Interviewer: What is the target?

Designer: A portion of translation initiation factor IF-3 from Actinomycetes. The site is a helix face with neighboring strands and loops.

Interviewer: The target reads: MEVAPKAKPPVCKIMDYGKYRYEQDQKARAARRNQQQTVVKEQKFRPKIDDHDYETKKGNVVRFLEKGSKVKVTIMFRGREQSRPELGLNMLARLADDVADVGTVQSKPKQDGRNMTMVLGPIRKGKK

The starting 81-residue minibinder reads: SMFVYNSRERIISPLYLLRRVARRFAGLVQRQIDLAKRVRTMRDLQRFARPLERALRRIDTRDRDVLRAVRRLRVLITFIN

Computed backbone of the complex, before any changes:
């Protein structure tokens, strides 16, 4: 909240820094508020999942989205699967399409080591 | 690749539905179907996203089935961009 330090740095830097700091603080507060109000559930899949297990886990994703939660969807690669990221992308695309009525993609698939992660967010809230 | 083929098919299915339920836009939608059928590579798929997104912006309706098909397509566009 406090903005202007009274130090004697180069003049144009000090003015820009105060405004910059204030804007960063506002963004940080908004982010903390959003984190505190948002529940993020995690659902894990394997890239080659059978249809029954897929439907069960999709059901969980749908329920989480209907309750207003974000869902972190994680594809867990094992062994040689790690060299075939298209397997995970295909599964995540399938899931995103299947749940499009209740969710949207908030973070595109990103691979981090043995995991590929996508974040789904709810479309409608207050299902009163 | 399998991802490109599956993504193309996931896009084409709601386009056929959209052509049927959004008759006012059938010509526009048919053009997108024709473009989608020519997708063979990841580059083709990514290049297709922009014309598809432009076409979807022109579909102005409150019809529930049309909006559902458009939403599916937008999710898929987000995925491939």
């Amino acid at each position: 909240m406090e903005v202007a330090p009274k130090a004697k740095p180069p003049v144009c830097k000090i003015m820009d820094y105060g405004k910059y700091r204030y804007e960063q603080d506002q963004k940080a507060r908004a982010a903390r508020r959003n984190q505190q109000q948002t529940v993020v559930k995690e659902q894990k899949f394997r890239p080659k999942i059978d249809d029954h297990d897929y439907e069960t886990k999709k059901g969980n994703v749908v329920r989480f989205l209907e309750k207003g939660s974000k869902v972190k969807v994680t594809i867990m690669f094992r062994g040689r699967e790690q060299s075939r990221p298209e397997l995970g992308l295909n599964m995540l695309a399938r899931l995103a399409d299947d749940v499009a009525d209740v969710g949207t993609v908030q973070s595109k698939p990103k691979q981090d080591g043995r995991n590929m992660t996508m974040v789904l967010g709810p479309i409608r809230k207050g299902k009163k | 690749s399998m991802f490109v083929y599956n993504s193309r098919e996931r896009i084409i299915s709601p386009l056929y539905l959209l052509r049927r339920v959004a008759r006012r836009f059938a010509g526009l939608v048919q053009r997108q179907i024709d473009l989608a059928k020519r997708v063979r590579t990841m580059r083709d798929l990514q290049r297709f996203a922009r014309p598809l997104e432009r076409a979807l912006r022109r579909i102005d309706t409150r019809d529930r089935d049309v909006l559902r098909a458009v939403r599916r397509l937008r999710v898929l566009i987000t995925f491939i961009n």

How do they meet?

Designer: The binder's first helix lies against target Leu89 to Arg94. Its fourth sets Phe79 into a hydrophobic patch and pairs Arg68 and Arg72 with target Asp101 and Asp97. All structures and outcomes here are computed, not measured. Each step changes the binder and is compared with the reference, the best design so far.

Interviewer: What about serine in place of Phe3 and tryptophan in place of Arg71?

Designer: Predicted binding is sharply reduced, and no reliable complex emerges. Phe3 rested on target Leu89 and Asn90, and Arg71 on Ile123. Either change could be responsible.

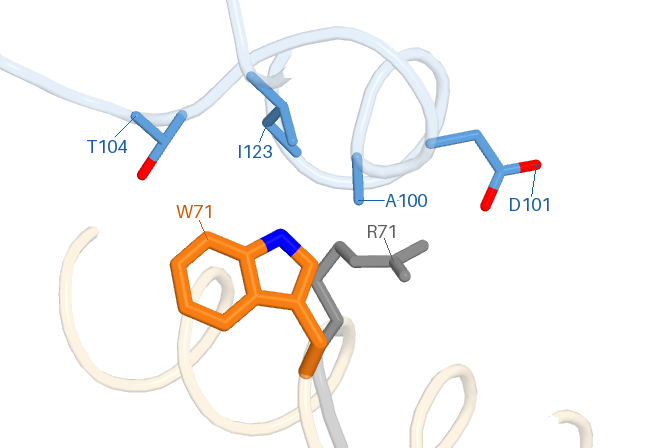
Tryptophan (orange) in place of Arg71 (gray), overlaid on the earlier pose near target Asp101 and Ile123 (blue). Here and below, any dashes link polar atoms that lie close in one sampled model; the text goes by what most predictions agree on, which may be fewer bonds.

Interviewer: Glutamine in place of Asn6, alanine in place of Arg71, isoleucine in place of Arg72 and threonine in place of Asn81?

Designer: The calculation strongly disfavors them and leaves the binder's placement uncertain. Asn6's hydrogen bond to target Asn90, Arg71's contact with Ile123, Arg72's salt bridge and Asn81's backbone bond to Lys108 are all at stake together.

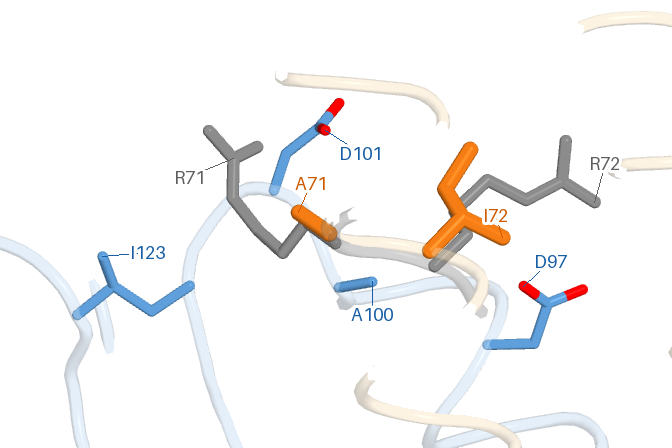
Isoleucine at 72 and alanine at 71, overlaid near target Asp97 and Ile123.

Interviewer: Aspartate in place of Arg72, alone?

Designer: That is predicted to diminish binding greatly, with no dependable pose. An acid would face target Asp97, probably turning attraction into repulsion.

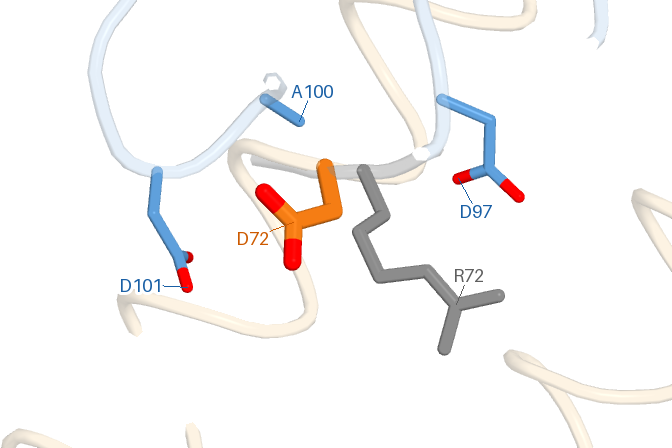
Aspartate in place of Arg72, overlaid near target Asp97 and Asp101.

Interviewer: Tyrosine in place of Arg10, phenylalanine in place of Leu76, glutamate in place of Thr78 and alanine in place of Phe79?

Designer: The modelled interaction gets much weaker, and docking is uncertain. Arg10 bonded to target Asn90's backbone, Leu76 touched Asp97, and Thr78 touched Val105. Alanine could hardly cover Phe79's patch, including target Leu92, Pro109 and Met118, though the blame may be shared.

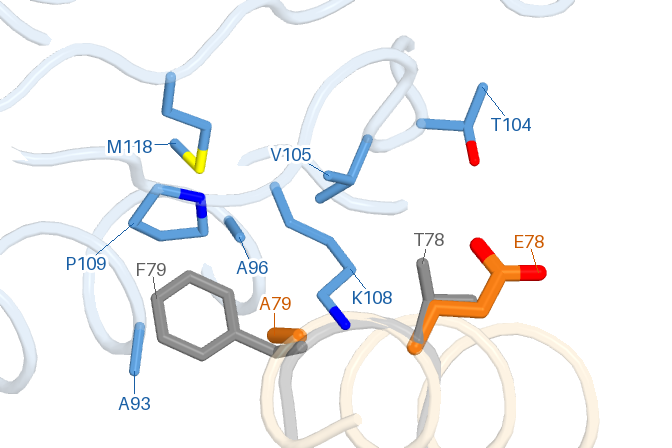
Alanine at 79 and glutamate at 78, overlaid near target Val105, Pro109 and Met118.

Interviewer: Isoleucine in place of Pro14?

Designer: Predicted binding is improved, and this becomes the reference. Proline made no lasting contact, and isoleucine only grazes target Asp97. However, binder Arg10 gains a salt bridge to Asp97, and Ser1 a hydrogen bond to target Glu86. Removing proline may let the first helix settle better.

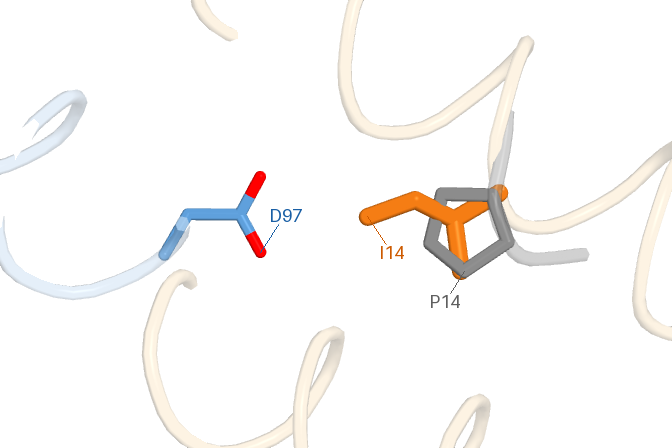
Isoleucine in place of Pro14, beside target Asp97.

Interviewer: Arginine in place of Phe3?

Designer: It is heavily disfavored by the calculation. Arginine still reaches target Leu89 but loses Asn90, and Ser1's bond to Glu86 goes. A flat, nonpolar ring seems to suit this surface better than a flexible, charged chain.

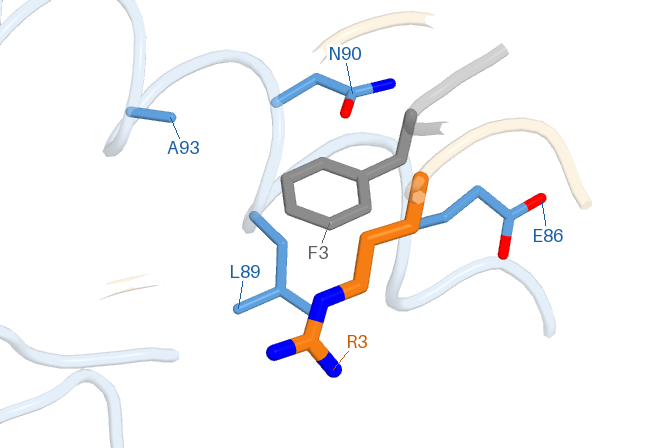
Arginine in place of Phe3, near target Glu86, Leu89 and Asn90.

Interviewer: Tryptophan in place of Phe79?

Designer: Predicted binding is greatly reduced. Tryptophan keeps phenylalanine's partners and adds target Leu89, yet Ser1 again loses Glu86. The larger ring may nudge the binder out of position.

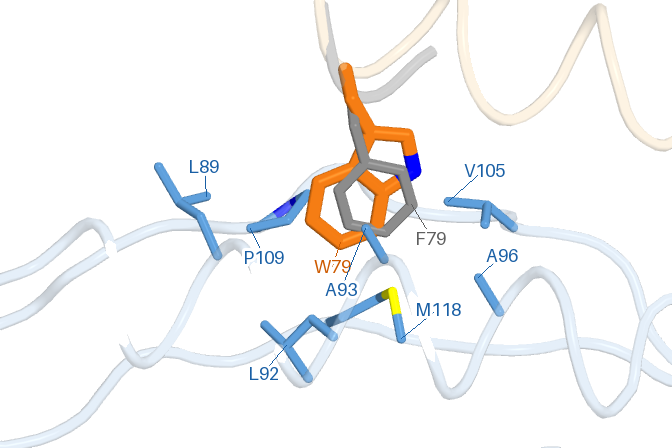
Tryptophan in place of Phe79, among target Leu89, Leu92, Pro109 and Met118.

Interviewer: Glutamine in place of Glu53?

Designer: Predicted binding is essentially unchanged, so the reference stays. Neither side chain, on the third helix, steadily touches the target.

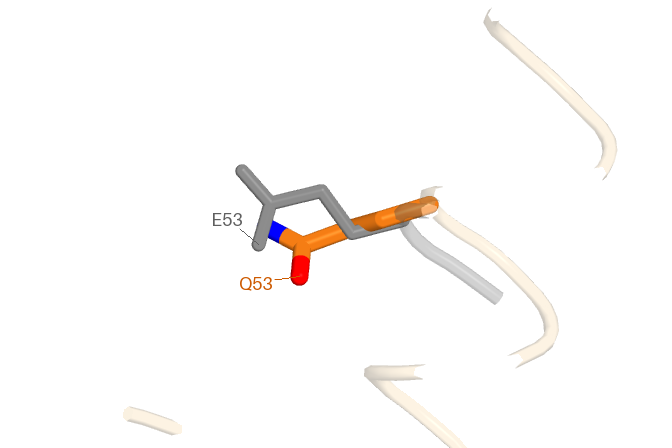
Glutamine in place of Glu53, with no target residue close enough to draw.

Interviewer: Valine in place of Ile14 and phenylalanine in place of Arg71?

Designer: The modelled interaction becomes far weaker. In this reference, Arg71 bonds to target Ala100's backbone and pairs with Asp101; phenylalanine merely leans on Ala100. Valine loses the light touch on Asp97, and the first helix's hold on Glu86 and Asp97 loosens. Both changes could contribute.

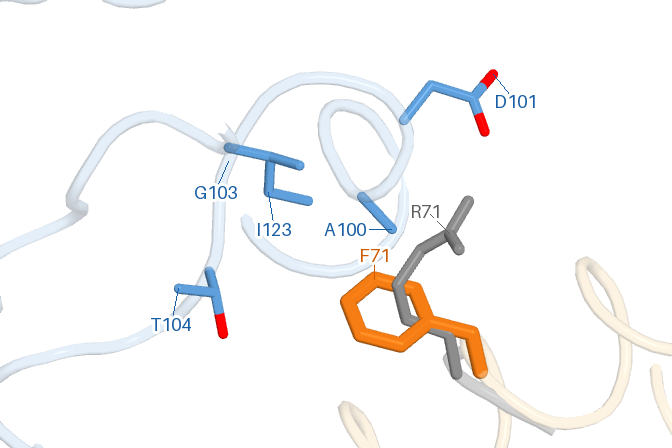
Phenylalanine in place of Arg71, near target Ala100, Asp101 and Ile123.

Interviewer: Histidine in place of Phe25, arginine in place of Ala26, glutamate in place of Gln46 and threonine in place of Val75?

Designer: Predicted binding stays about level, and none is kept. Only position 75 is in steady contact, and threonine, shaped much like valine, still sits against target Ala96.

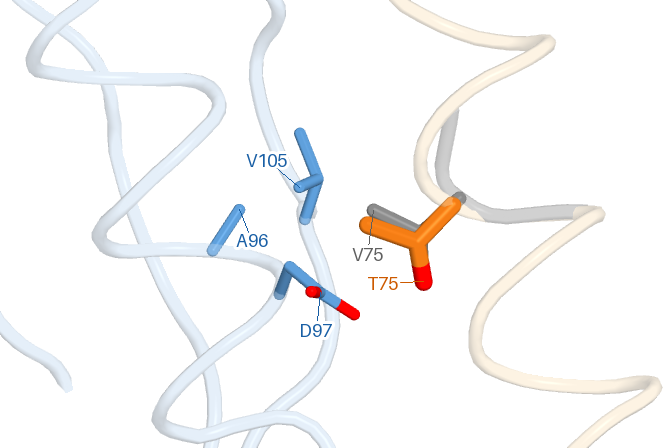
Threonine in place of Val75 near target Ala96, with the old binder overlaid on the new pose.

Interviewer: Glutamate in place of Asp63 and leucine in place of Phe79?

Designer: The pair is predicted to boost binding, and both carry forward. Leucine keeps target Ala93 and Pro109 and gains Val105, while giving up Leu92, Ala96 and Met118. It may fit more comfortably, although loop position 63, which makes no steady contact, could help indirectly.

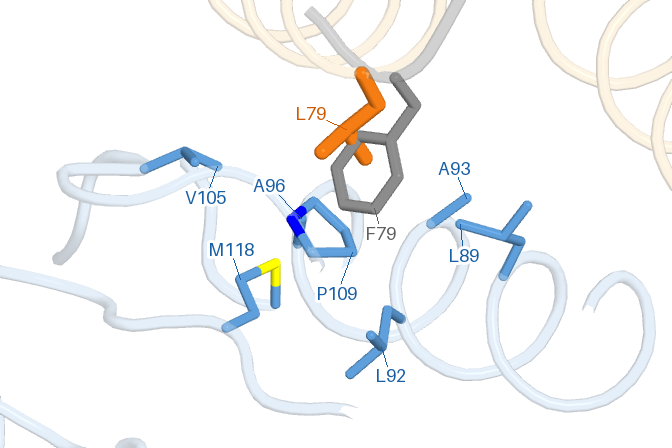
Leucine in place of Phe79, near target Ala93, Val105 and Pro109.

Interviewer: Asparagine in place of Ser1 and threonine in place of Phe3?

Designer: The calculation strongly disfavors this pair. Both positions lose their hydrogen bonds to target Glu86. Phe3 covered Glu86, Leu89 and Asn90, whereas threonine, probably too short, reaches only Leu89.

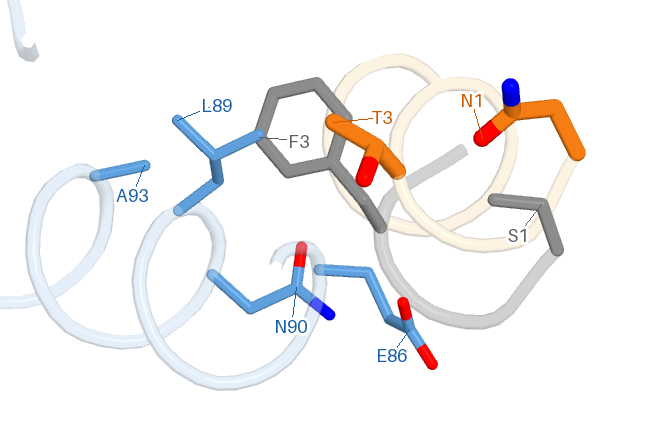
Threonine at 3 and asparagine at 1, near target Glu86, Leu89 and Asn90.

Interviewer: Asparagine in place of Arg10 and leucine in place of Val75?

Designer: Predicted binding is much reduced, leaving no trustworthy arrangement. Asparagine cannot reproduce Arg10's salt bridge to target Asp97, and leucine may crowd Ala96, where valine fitted.

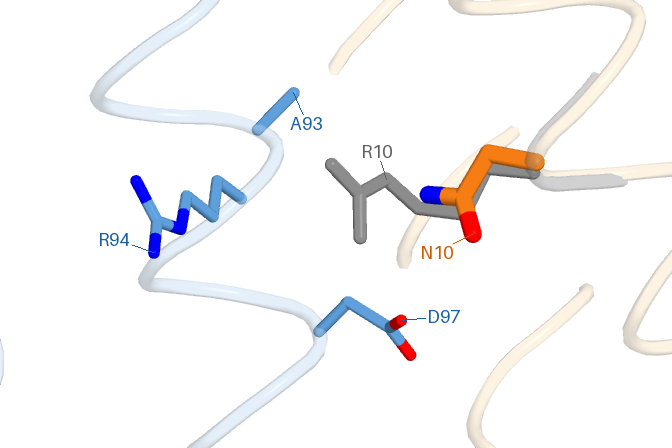
Asparagine in place of Arg10, overlaid near target Arg94 and Asp97.

Interviewer: Threonine in place of Phe25, glutamate in place of Arg31, methionine in place of Leu79 and glutamine in place of Asn81?

Designer: The modelled interaction gets stronger, making this the reference. Methionine keeps leucine's partners and recovers target Leu92 and Met118, plausibly because it can bend into the patch. Gln81's backbone bonds to target Lys108, which Asn81 had only been brushing. Binder Arg72 and Val75 gain target Ala100, though Arg71 loses its salt bridge to Asp101. Positions 25 and 31 make no steady contact, and no single change can claim the gain.

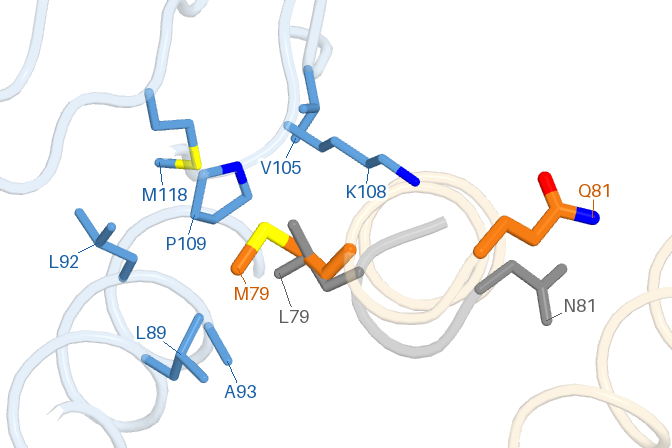
Methionine at 79 and glutamine at 81, near target Leu92, Lys108 and Met118.

Interviewer: Tyrosine in place of Ile14 and glutamate in place of Thr78?

Designer: Together they are predicted to diminish binding markedly. Tyrosine adds a hydrogen bond to target Asp97, and Arg72 gains polar contacts too. But while glutamate still touches target Val105, Met79 loses it, and packing against Ala100 and Asp101 thins. A charge beside nonpolar Val105 may be costly.

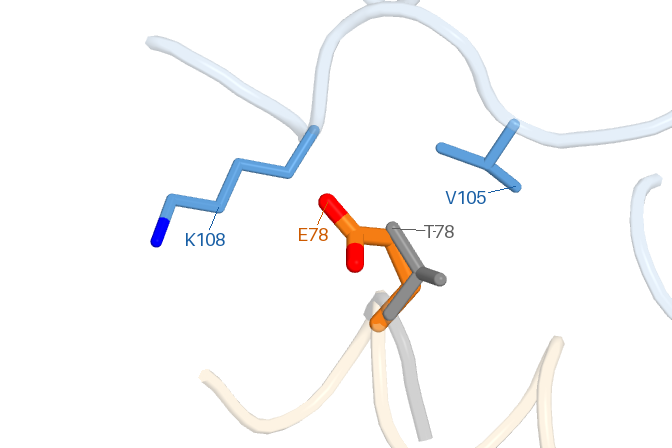
Glutamate in place of Thr78, near target Val105 and Lys108.

Interviewer: Alanine in place of Arg72 and glutamine in place of Met79?

Designer: Predicted binding falls steeply, with no convincing complex. Alanine cannot pair with target Asp97, and glutamine would put a polar amide into methionine's hydrophobic patch. Either might suffice.

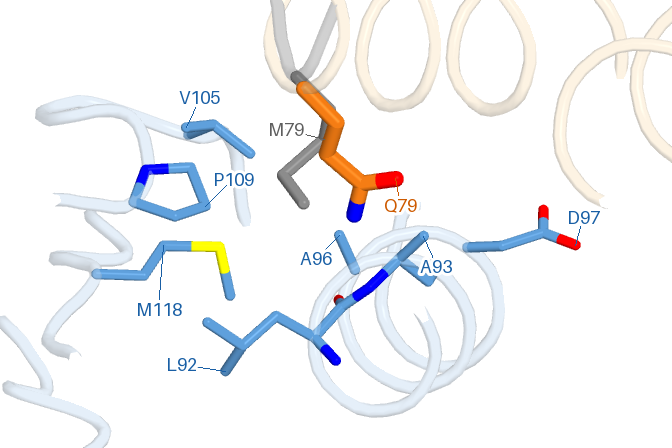
Glutamine in place of Met79, overlaid near target Leu92, Val105 and Met118.

Interviewer: Tyrosine in place of Phe3, tyrosine in place of Arg68, phenylalanine in place of Arg71 and phenylalanine in place of Met79?

Designer: The set is strongly disfavored by the calculation. Tyr3 retains only target Leu89, and the backbone bonds from binder positions 2 and 3 to Glu86 vanish. Tyr68 touches target Asp101 but cannot form a salt bridge. The rings at 71 and 79 add target Ala100 and Ala96 respectively, evidently without compensating.

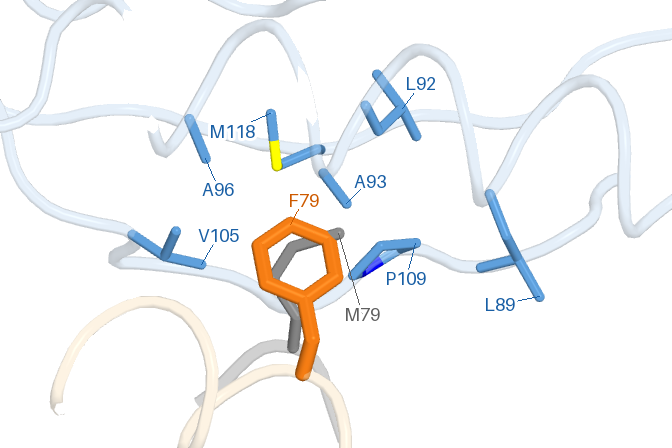
Phenylalanine in place of Met79, among target Leu92, Ala96, Val105 and Met118.

Interviewer: Which design is best overall?

Designer: The current reference, carrying Ile14, Thr25, Glu31, Glu63, Met79 and Gln81. Its interface is confidently modelled, and predicted binding is greatly improved over the start.

Its sequence is: SMFVYNSRERIISILYLLRRVARRTAGLVQEQIDLAKRVRTMRDLQRFARPLERALRRIDTRERDVLRAVRRLRVLITMIQ

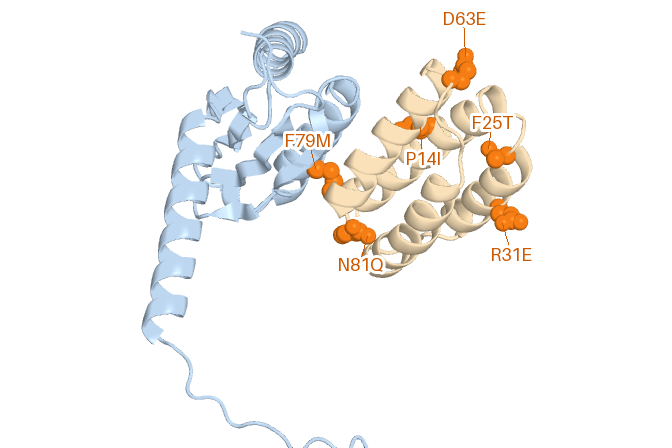
The final complex, with the target pale blue, the binder pale orange and changed side chains as orange spheres.

Interviewer: What does this target want from a binder?

Designer: The predictions favor hydrophobic anchors flanked by arginines. Binder position 3 prefers phenylalanine over target Leu89 and Asn90. Position 79 wants a medium-sized nonpolar chain against target Leu92, Ala93, Val105, Pro109 and Met118; methionine and leucine each arrived in improved designs, though alongside other changes. Arginines at 10 and 72 meet target Asp97, Arg68 meets Asp101, and Arg71 rests on Ile123.

In support, the favored design has isoleucine rather than proline at 14, compact side chains at 75 and 78, Asn6 bonding to target Asn90, and backbone bonds to target Glu86 and Lys108. The calculations argue most directly against aspartate at 72, arginine at 3 and tryptophan at 79, and more tentatively against a tiny or polar residue at 79 or an acid at 78. Extra contacts alone do not assure stronger predicted binding.